The target is a VRR-NUC domain-containing protein.

Target sequence: MREREIEQKLKKETEKQRGMCFKFLSSVSGVPDRILLLPGGLVIFVELKKEGEKPRKLQEVQMRKIRELGFRVRVVDSEQGIQELMREIEDWKS

Starting minibinder sequence: SEYREIIKSLLRAFKEILERESNELVMEFIVLIFAQIYLYAKGFPEDINISELSDEDAEEFIEEFLELLKEEGFSEDFAEELVEILREKRRS

This is the structural model for those sequences.
Amino acid sequence: MREREIEQKLKKETEKQRGMCFKFLSSVSGVPDRILLLPGGLVIFVELKKEGEKPRKLQEVQMRKIRELGFRVRVVDSEQGIQELMREIEDWKS
Amino acid sequence: SEYREIIKSLLRAFKEILERESNELVMEFIVLIFAQIYLYAKGFPEDINISELSDEDAEEFIEEFLELLKEEGFSEDFAEELVEILREKRRS
């Protein structure tokens, strides 16, 4: 699955959850490139990757810093990863 | 409206984080996230950058941003600090 197809699927699935999925255009190097905003104030940062690709070292550093602030950060490289993320959102709502 | 409730919830969550630790990264996130929600509500393209806004559109955004920050209990000094971050990003 191409990264663009993953992005479009993630956006559609997030909207089914009554959320928003935005491209995150930060000037800070290594931060995740997508953000999910859900009703009730849930924020999830998402790094999109080609299937099987791992985050670069700078990205890992920034994701750790963001997690330490209390945000959720996920790496998504497949449709399966999208479905796992949607289950996480559903669990948070319950 | 539904997106305004999302904005209010986000501002409360960010306020809690900032009360624990003032952080330039979190302040940048507040500015960028609110800009993205505002641009979405106004019908701009998803990937437009705040630096691409006209001066008139940017000032309208700043006015609404300040109003919502005040409504959620942010100090005037802090709200102006966030506005300065926005102005810097427009200049870069």

All structures and outcomes here come from computed predictions, and no affinity has been measured.

Is the binder's V26T mutant predicted to bind more strongly or more weakly than the starting design? More weakly. V26, in helix 2, rests against the target's L69, and with threonine the model cannot place the binder reliably. Threonine is about the same size but trades a methyl for a hydroxyl, which probably suits a leucine neighbour poorly. The starting design remains the parent.

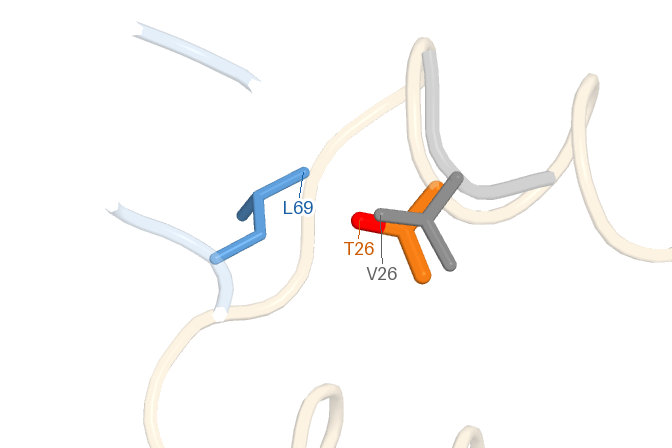
V26T beside the target's L69, with the old side chain gray, the new one orange and target residues blue. Here and below, any dashes link polar atoms that lie close in one sampled model; the text counts only contacts that most of the models share.

What is the predicted binding outcome of L25M with V26A? An improvement. In helix 2, the binder's L25 touches the target's V28, whereas M25 lies against the target's L69, a contact that A26 also keeps. Elsewhere, the binder's Q36 gains a hydrogen bond to the backbone of target K23 and its E46 meets target F22, while its E28 loses a hydrogen bond to target S27. A flexible methionine beside a small alanine may fit better around L69, though neither change can be credited alone. This mutant becomes the parent.

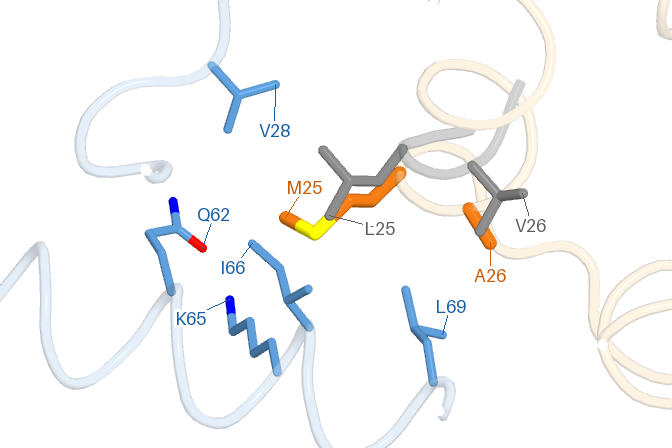
L25M and V26A with the target's V28, Q62, K65, I66 and L69.

Would the binder be expected to bind better or worse after N23H and M25F? Worse. The binder's loop residue N23 grazes the target's L69, and histidine finds no lasting partner. F25 reaches the target's I66 as well as L69, but the binder's L32 loses the target's F24. The rigid ring may shift helix 2, although the histidine could also be responsible. Both changes are dropped.

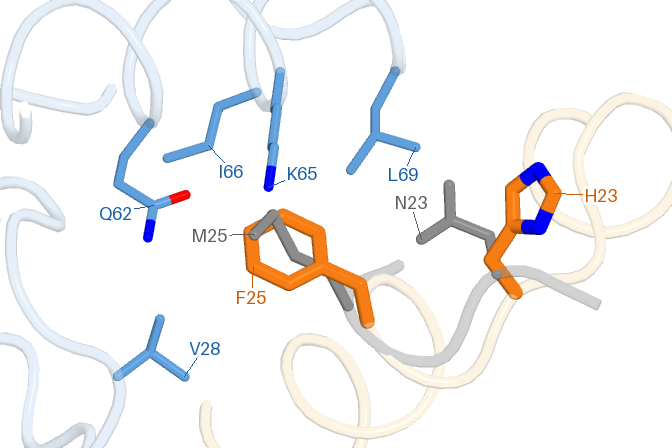
N23H and M25F with the target's V28, Q62, K65, I66 and L69.

Does E28Q with F29V compromise predicted binding relative to the parent? Yes, severely. Both positions are in helix 2, where E28 only skims the target's S26, S27 and V28, but F29 nestles among the target's F24, V31, F45 and I66. The mutant has no dependable modelled placement. Valine being too small for that hydrophobic patch is the likelier cause, though the pair does not isolate it. The parent stays.

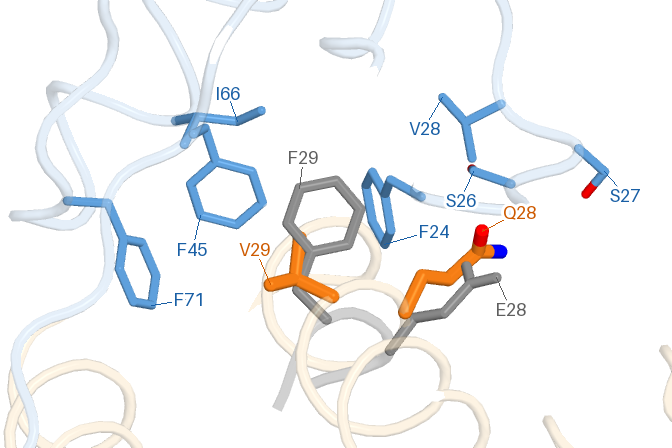
E28Q and F29V with target residues including F24, S26, S27, F45 and I66.

Going by the prediction, what is the call on F29Q: keep, cut or indifferent? Cut, as computed binding worsens greatly. The ring's contacts with the target's F24, V31, F45 and I66 give way to an uncertain docking. This change stands alone, so position 29 matters in its own right. A polar amide is presumably a poor substitute among aromatic and aliphatic side chains.

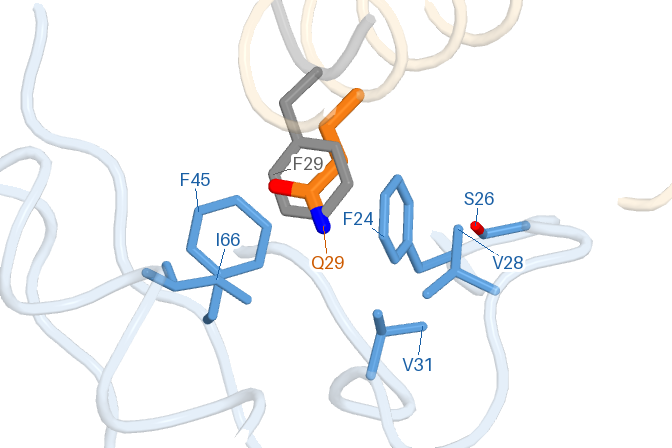
F29Q with target residues including F24, V31, F45 and I66.

Is the I17M mutant's predicted binding stronger or weaker? Neither; it is about equal. At this helix 1 position, isoleucine and methionine both touch the target's L69, so either hydrophobic shape seems to serve. The parent keeps I17.

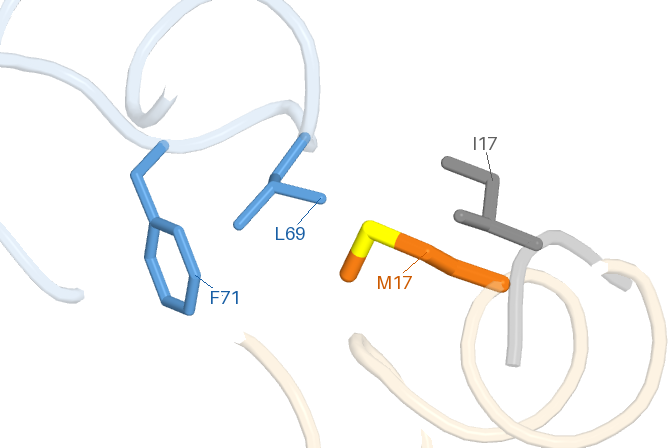
I17M with the target's L69 and F71.

What does I48K do to predicted binding? It brings no meaningful shift. This loop position only brushes the target's L25 with either side chain, which probably leaves room for a charge. The binder's I6 picks up the target's M20 without evident benefit, and the change is not adopted.

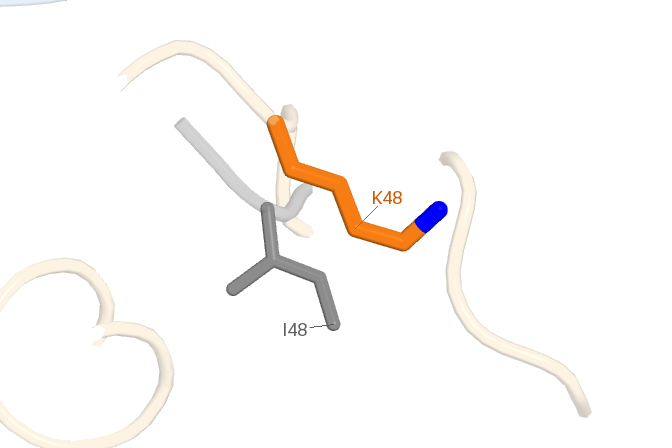
I48K, with no target residue near enough to be drawn.

Should the binder do better or worse in the model after L10Q and I30L? Neither, it should bind similarly. In helix 1, L10 has slight contact with the target's V43, while Q10 lies against target G41 and hydrogen-bonds to the backbone of target L38. In helix 2, I30's faint contact with target F71 fades with leucine. The binder's I6, S9 and N23 also gain contacts with the target's M20, G41 and L69 respectively, while its A26 loses L69. Gains and losses may cancel, and the parent is unchanged.

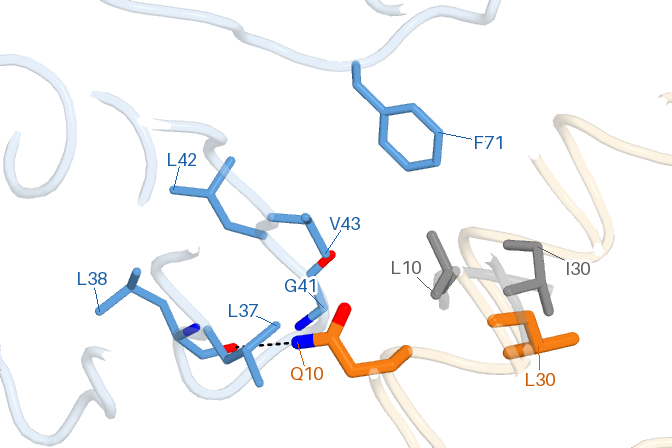
L10Q and I30L with target residues including L38, G41, V43 and F71.

Is E46L predicted to compromise binding? Yes, badly. The binder's loop residue E46 forms a salt bridge with the target's K11 and leans on its F22, despite the like charge of target E15 nearby. With leucine, the model finds no trustworthy arrangement. Leucine cannot pair with a lysine's charge, which suggests that the salt bridge outweighs any repulsion. E46 stays.

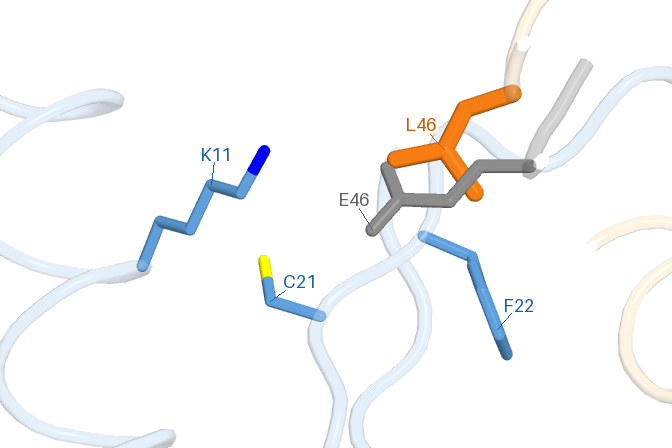
E46L with the target's K11, C21 and F22.

Keep, cut or indifferent: what does the prediction say about I6L? Keep, because modelled binding improves. In helix 1, I6 touches the target's P39, while L6 settles against its M20. The binder's S9 gains a hydrogen bond to the backbone of target G41, and its N23 closes on target L69. Leucine's branching may seat the helix better, but similar contacts arise with L10Q and I30L to no advantage, so they are not a full explanation. This mutant is the new parent.

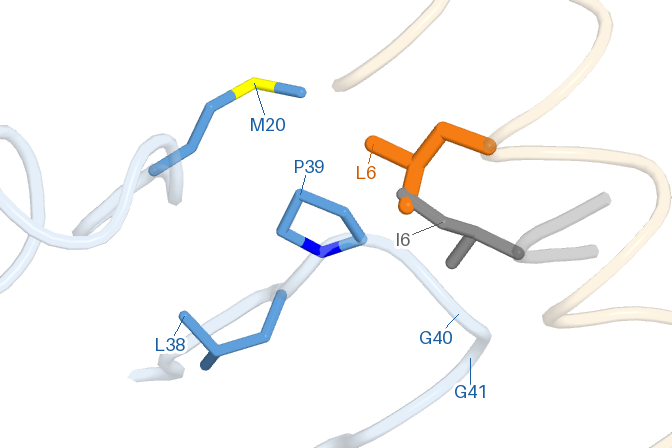
I6L with the target's M20, L38, P39, G40 and G41.

Which word fits the I33A mutant's computed binding, stronger or weaker? Weaker, by a wide margin. I33 extends from helix 2 onto the target's strand residues I35 and L37. Alanine probably leaves a gap over these hydrophobic side chains, and the docking becomes unreliable. I33 is retained.

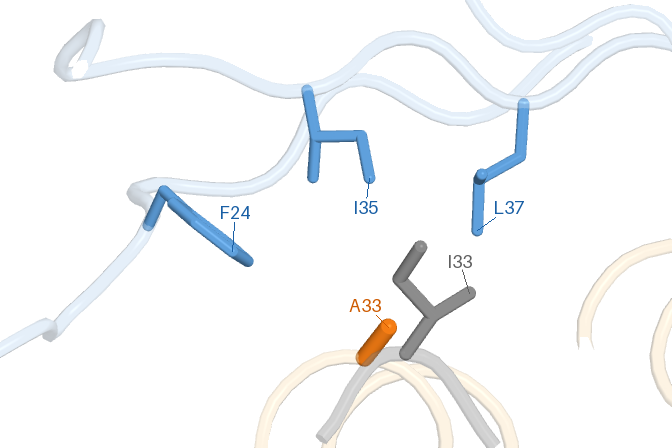
I33A with the target's F24, I35 and L37.

What binding outcome is predicted for N23K with E46L? A large reduction. The binder's N23 rests on the target's L69, and its E46 pairs with target K11 and touches target F22, but the mutant cannot be positioned with any certainty. E46L alone does similar damage in the previous parent, so it could account for the result, leaving the effect of N23K unknown. Neither is kept.

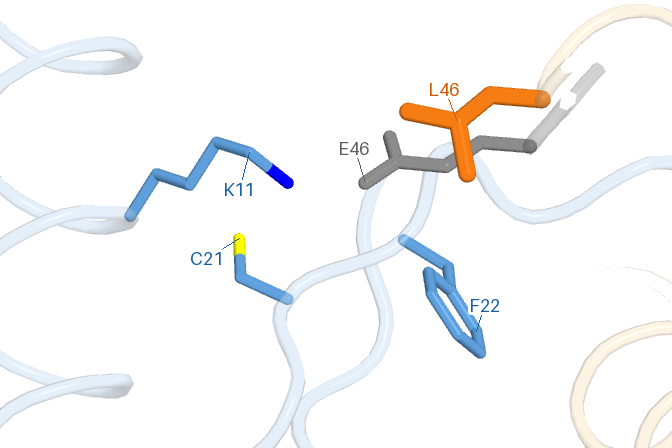
E46L with the target's K11, C21 and F22, the mutant laid onto the earlier design's pose.

Would predicted binding be better or worse after Q36Y and Y40F? Much worse. In helix 2, Q36 touches the target's F22 and L25 and hydrogen-bonds to the backbone of its K23. Y36 touches the target's F22 and F24 and bonds to the backbone of its K23 and L25. F40 keeps Y40's contact with target F22 and adds target M20. However, the binder's S9 loses its bond to target G41, and its N23 leaves target L69. Local gains may come at the cost of the overall fit, though the contacts do not show which change is responsible. The parent stands.

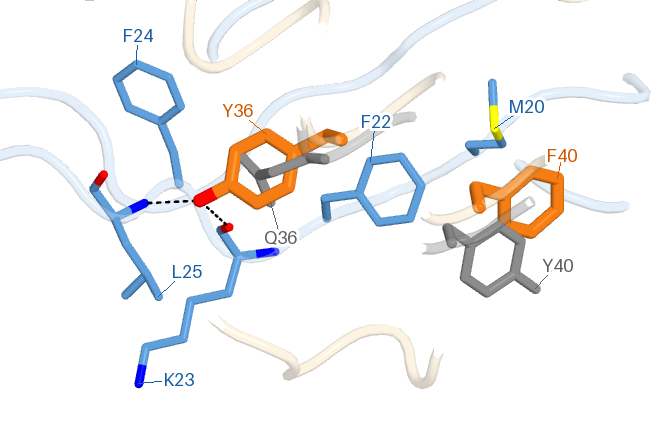
Q36Y and Y40F with the target's M20, F22, K23, F24 and L25.

Does F29Q compromise expected binding now that the parent carries L6? Yes, heavily. F29 sits against the target's F24, F45 and I66, and glutamine again leaves the binder's position in doubt. The change in helix 1 apparently cannot make up for the missing ring, so F29 remains.

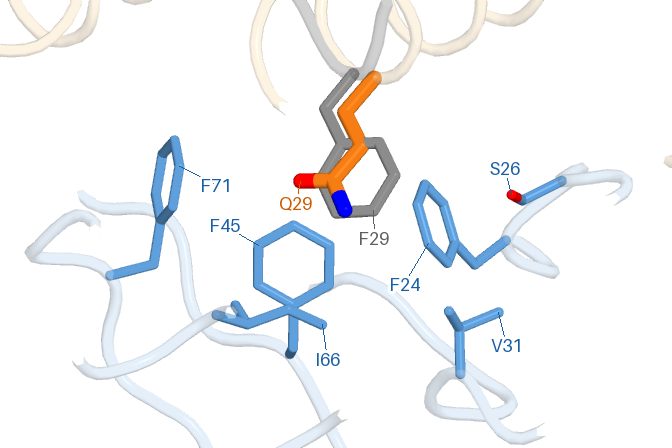
F29Q with the target's F24, S26, V31, F45, I66 and F71.

What call does the model give on Q36N: keep, cut or indifferent? Cut, since predicted binding worsens. Asparagine, one carbon shorter, still meets the target's F22 but loses the target's L25 and the backbone bond to its K23, probably for lack of reach. The binder's I17 also loses target G70, and its Y40 and E46 lose target F22. A hydrogen bond from binder E28 to target S27 and a contact from binder F29 to target V31 do not compensate.

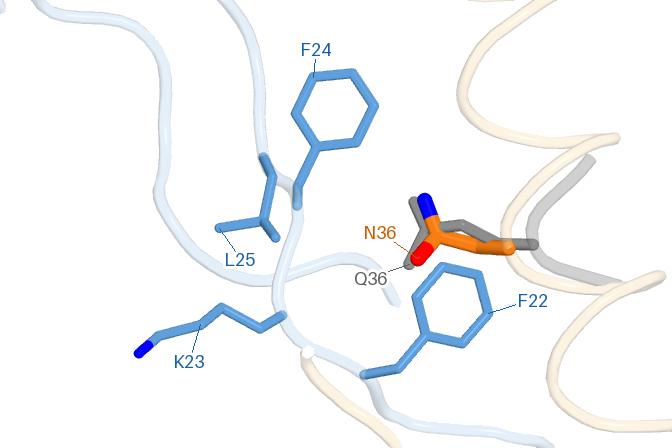
Q36N with the target's F22, K23, F24 and L25.

Is the S9L mutant modelled as a stronger or a weaker binder? Far weaker. S9, in helix 1, lies close to the target's G40 and hydrogen-bonds to the backbone of its G41. The mutant yields no credible docking, plausibly because leucine lacks the hydroxyl and crowds this glycine loop. S9 stays.

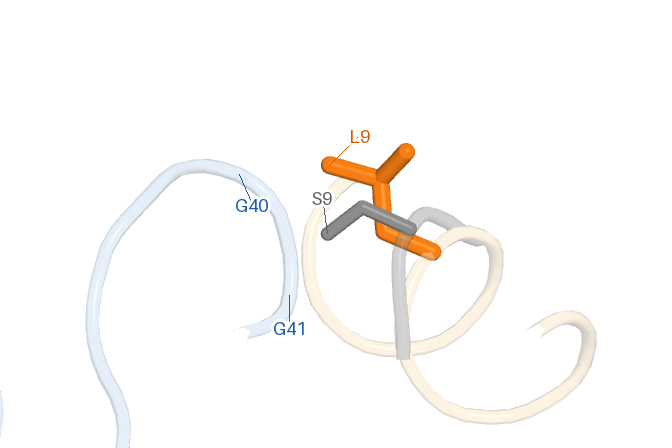
S9L with the target's G40 and G41.

What is the expected binding outcome of R20N? A reduction. The binder's loop residue R20 only grazes the target's L69, and asparagine makes no consistent contact. The binder's distant L6 also loses target M20. These contacts do not readily explain the drop, and the change is set aside.

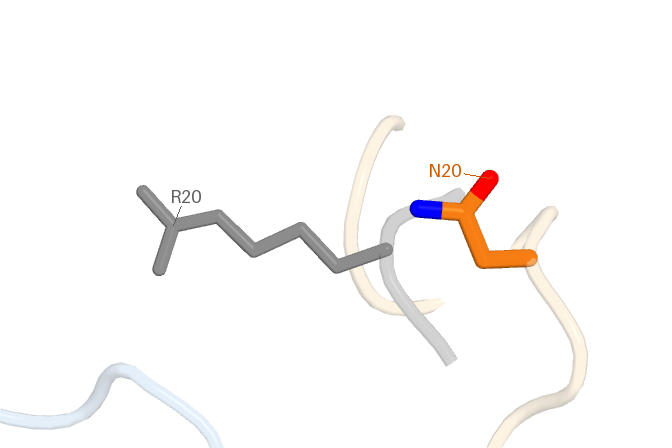
R20N, with the old binder laid onto the new pose and no target residue near enough to be drawn.

Would the binder be predicted to bind better or worse after L32I? Much better. In helix 2, L32 touches only the target's S26, whereas I32 meets the target's F24, L25 and S26. The two side chains are the same size, so branching nearer the backbone seems to fit this target loop more closely. This mutant becomes the parent.

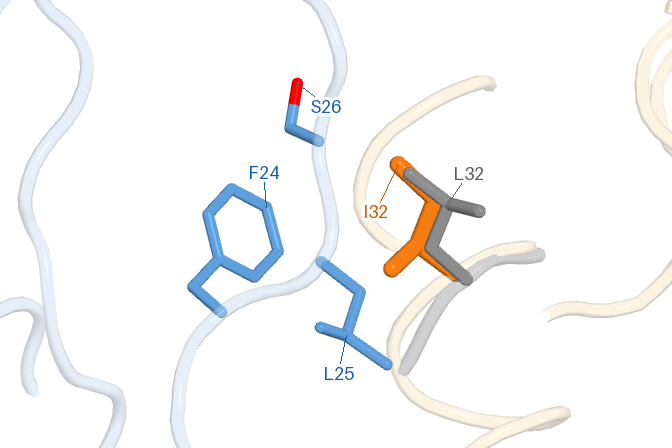
L32I with the target's F24, L25 and S26.

Does F29Q compromise predicted binding in the parent carrying I32? Yes, drastically. In place of F29's contacts with the target's F24, F45 and I66, the model again offers no secure placement. Closer packing nearby does not appear to replace the ring, and the change is rejected.

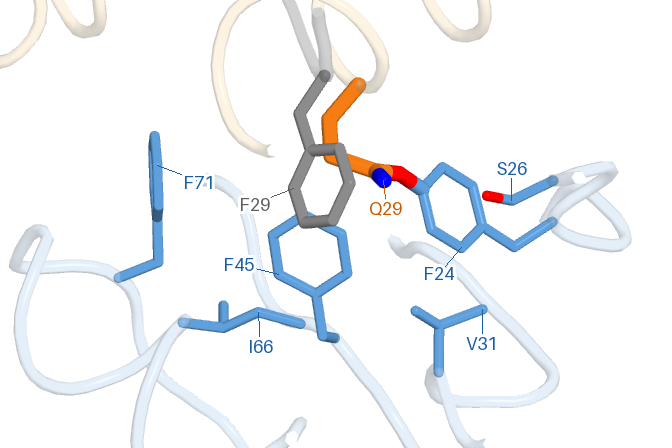
F29Q with the target's F24, S26, V31, F45, I66 and F71.

The best design overall carries I6L, L25M, V26A and L32I. Its interface is modelled with confidence, and it is predicted to bind far better than the starting design.

Final sequence: SEYRELIKSLLRAFKEILERESNEMAMEFIVIIFAQIYLYAKGFPEDINISELSDEDAEEFIEEFLELLKEEGFSEDFAEELVEILREKRRS

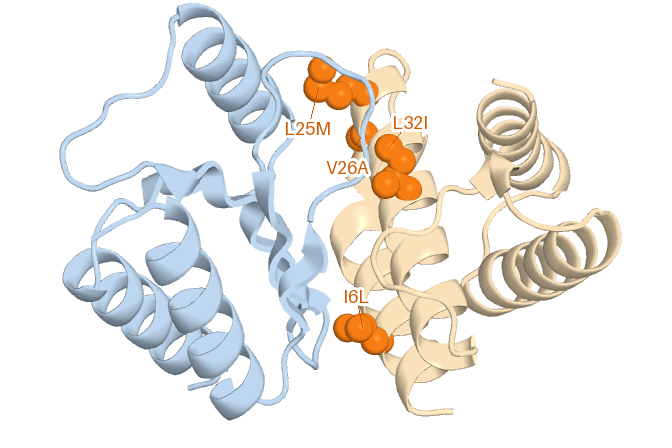
The whole final complex, with the target pale blue, the binder pale orange and side chains that differ from the start as orange spheres.

The predictions favor a binder whose helix 2 presents well-fitted hydrophobic side chains: F29 against the target's F24, F45 and I66, I33 against its I35 and L37, and I32 along its loop from F24 to S26. M25 and A26 do well as a pair beside the target's L69, and in helix 1 the model prefers leucine at position 6, next to the target's M20. Three polar binder residues complete the fit: a small S9 at the backbone of target G41, Q36 with the length to reach the backbone of target K23 and L25, and an acidic E46 opposite target K11.

Binder positions 17 and 48 tolerate the changes tried, as do 10 and 30 together. The predictions argue against smaller or polar residues at 29, alanine at 33, threonine at 26, asparagine at 20 or 36, and leucine at 9 or 46. They also disfavor the pairs N23H with M25F and Q36Y with Y40F, even though both add local contacts.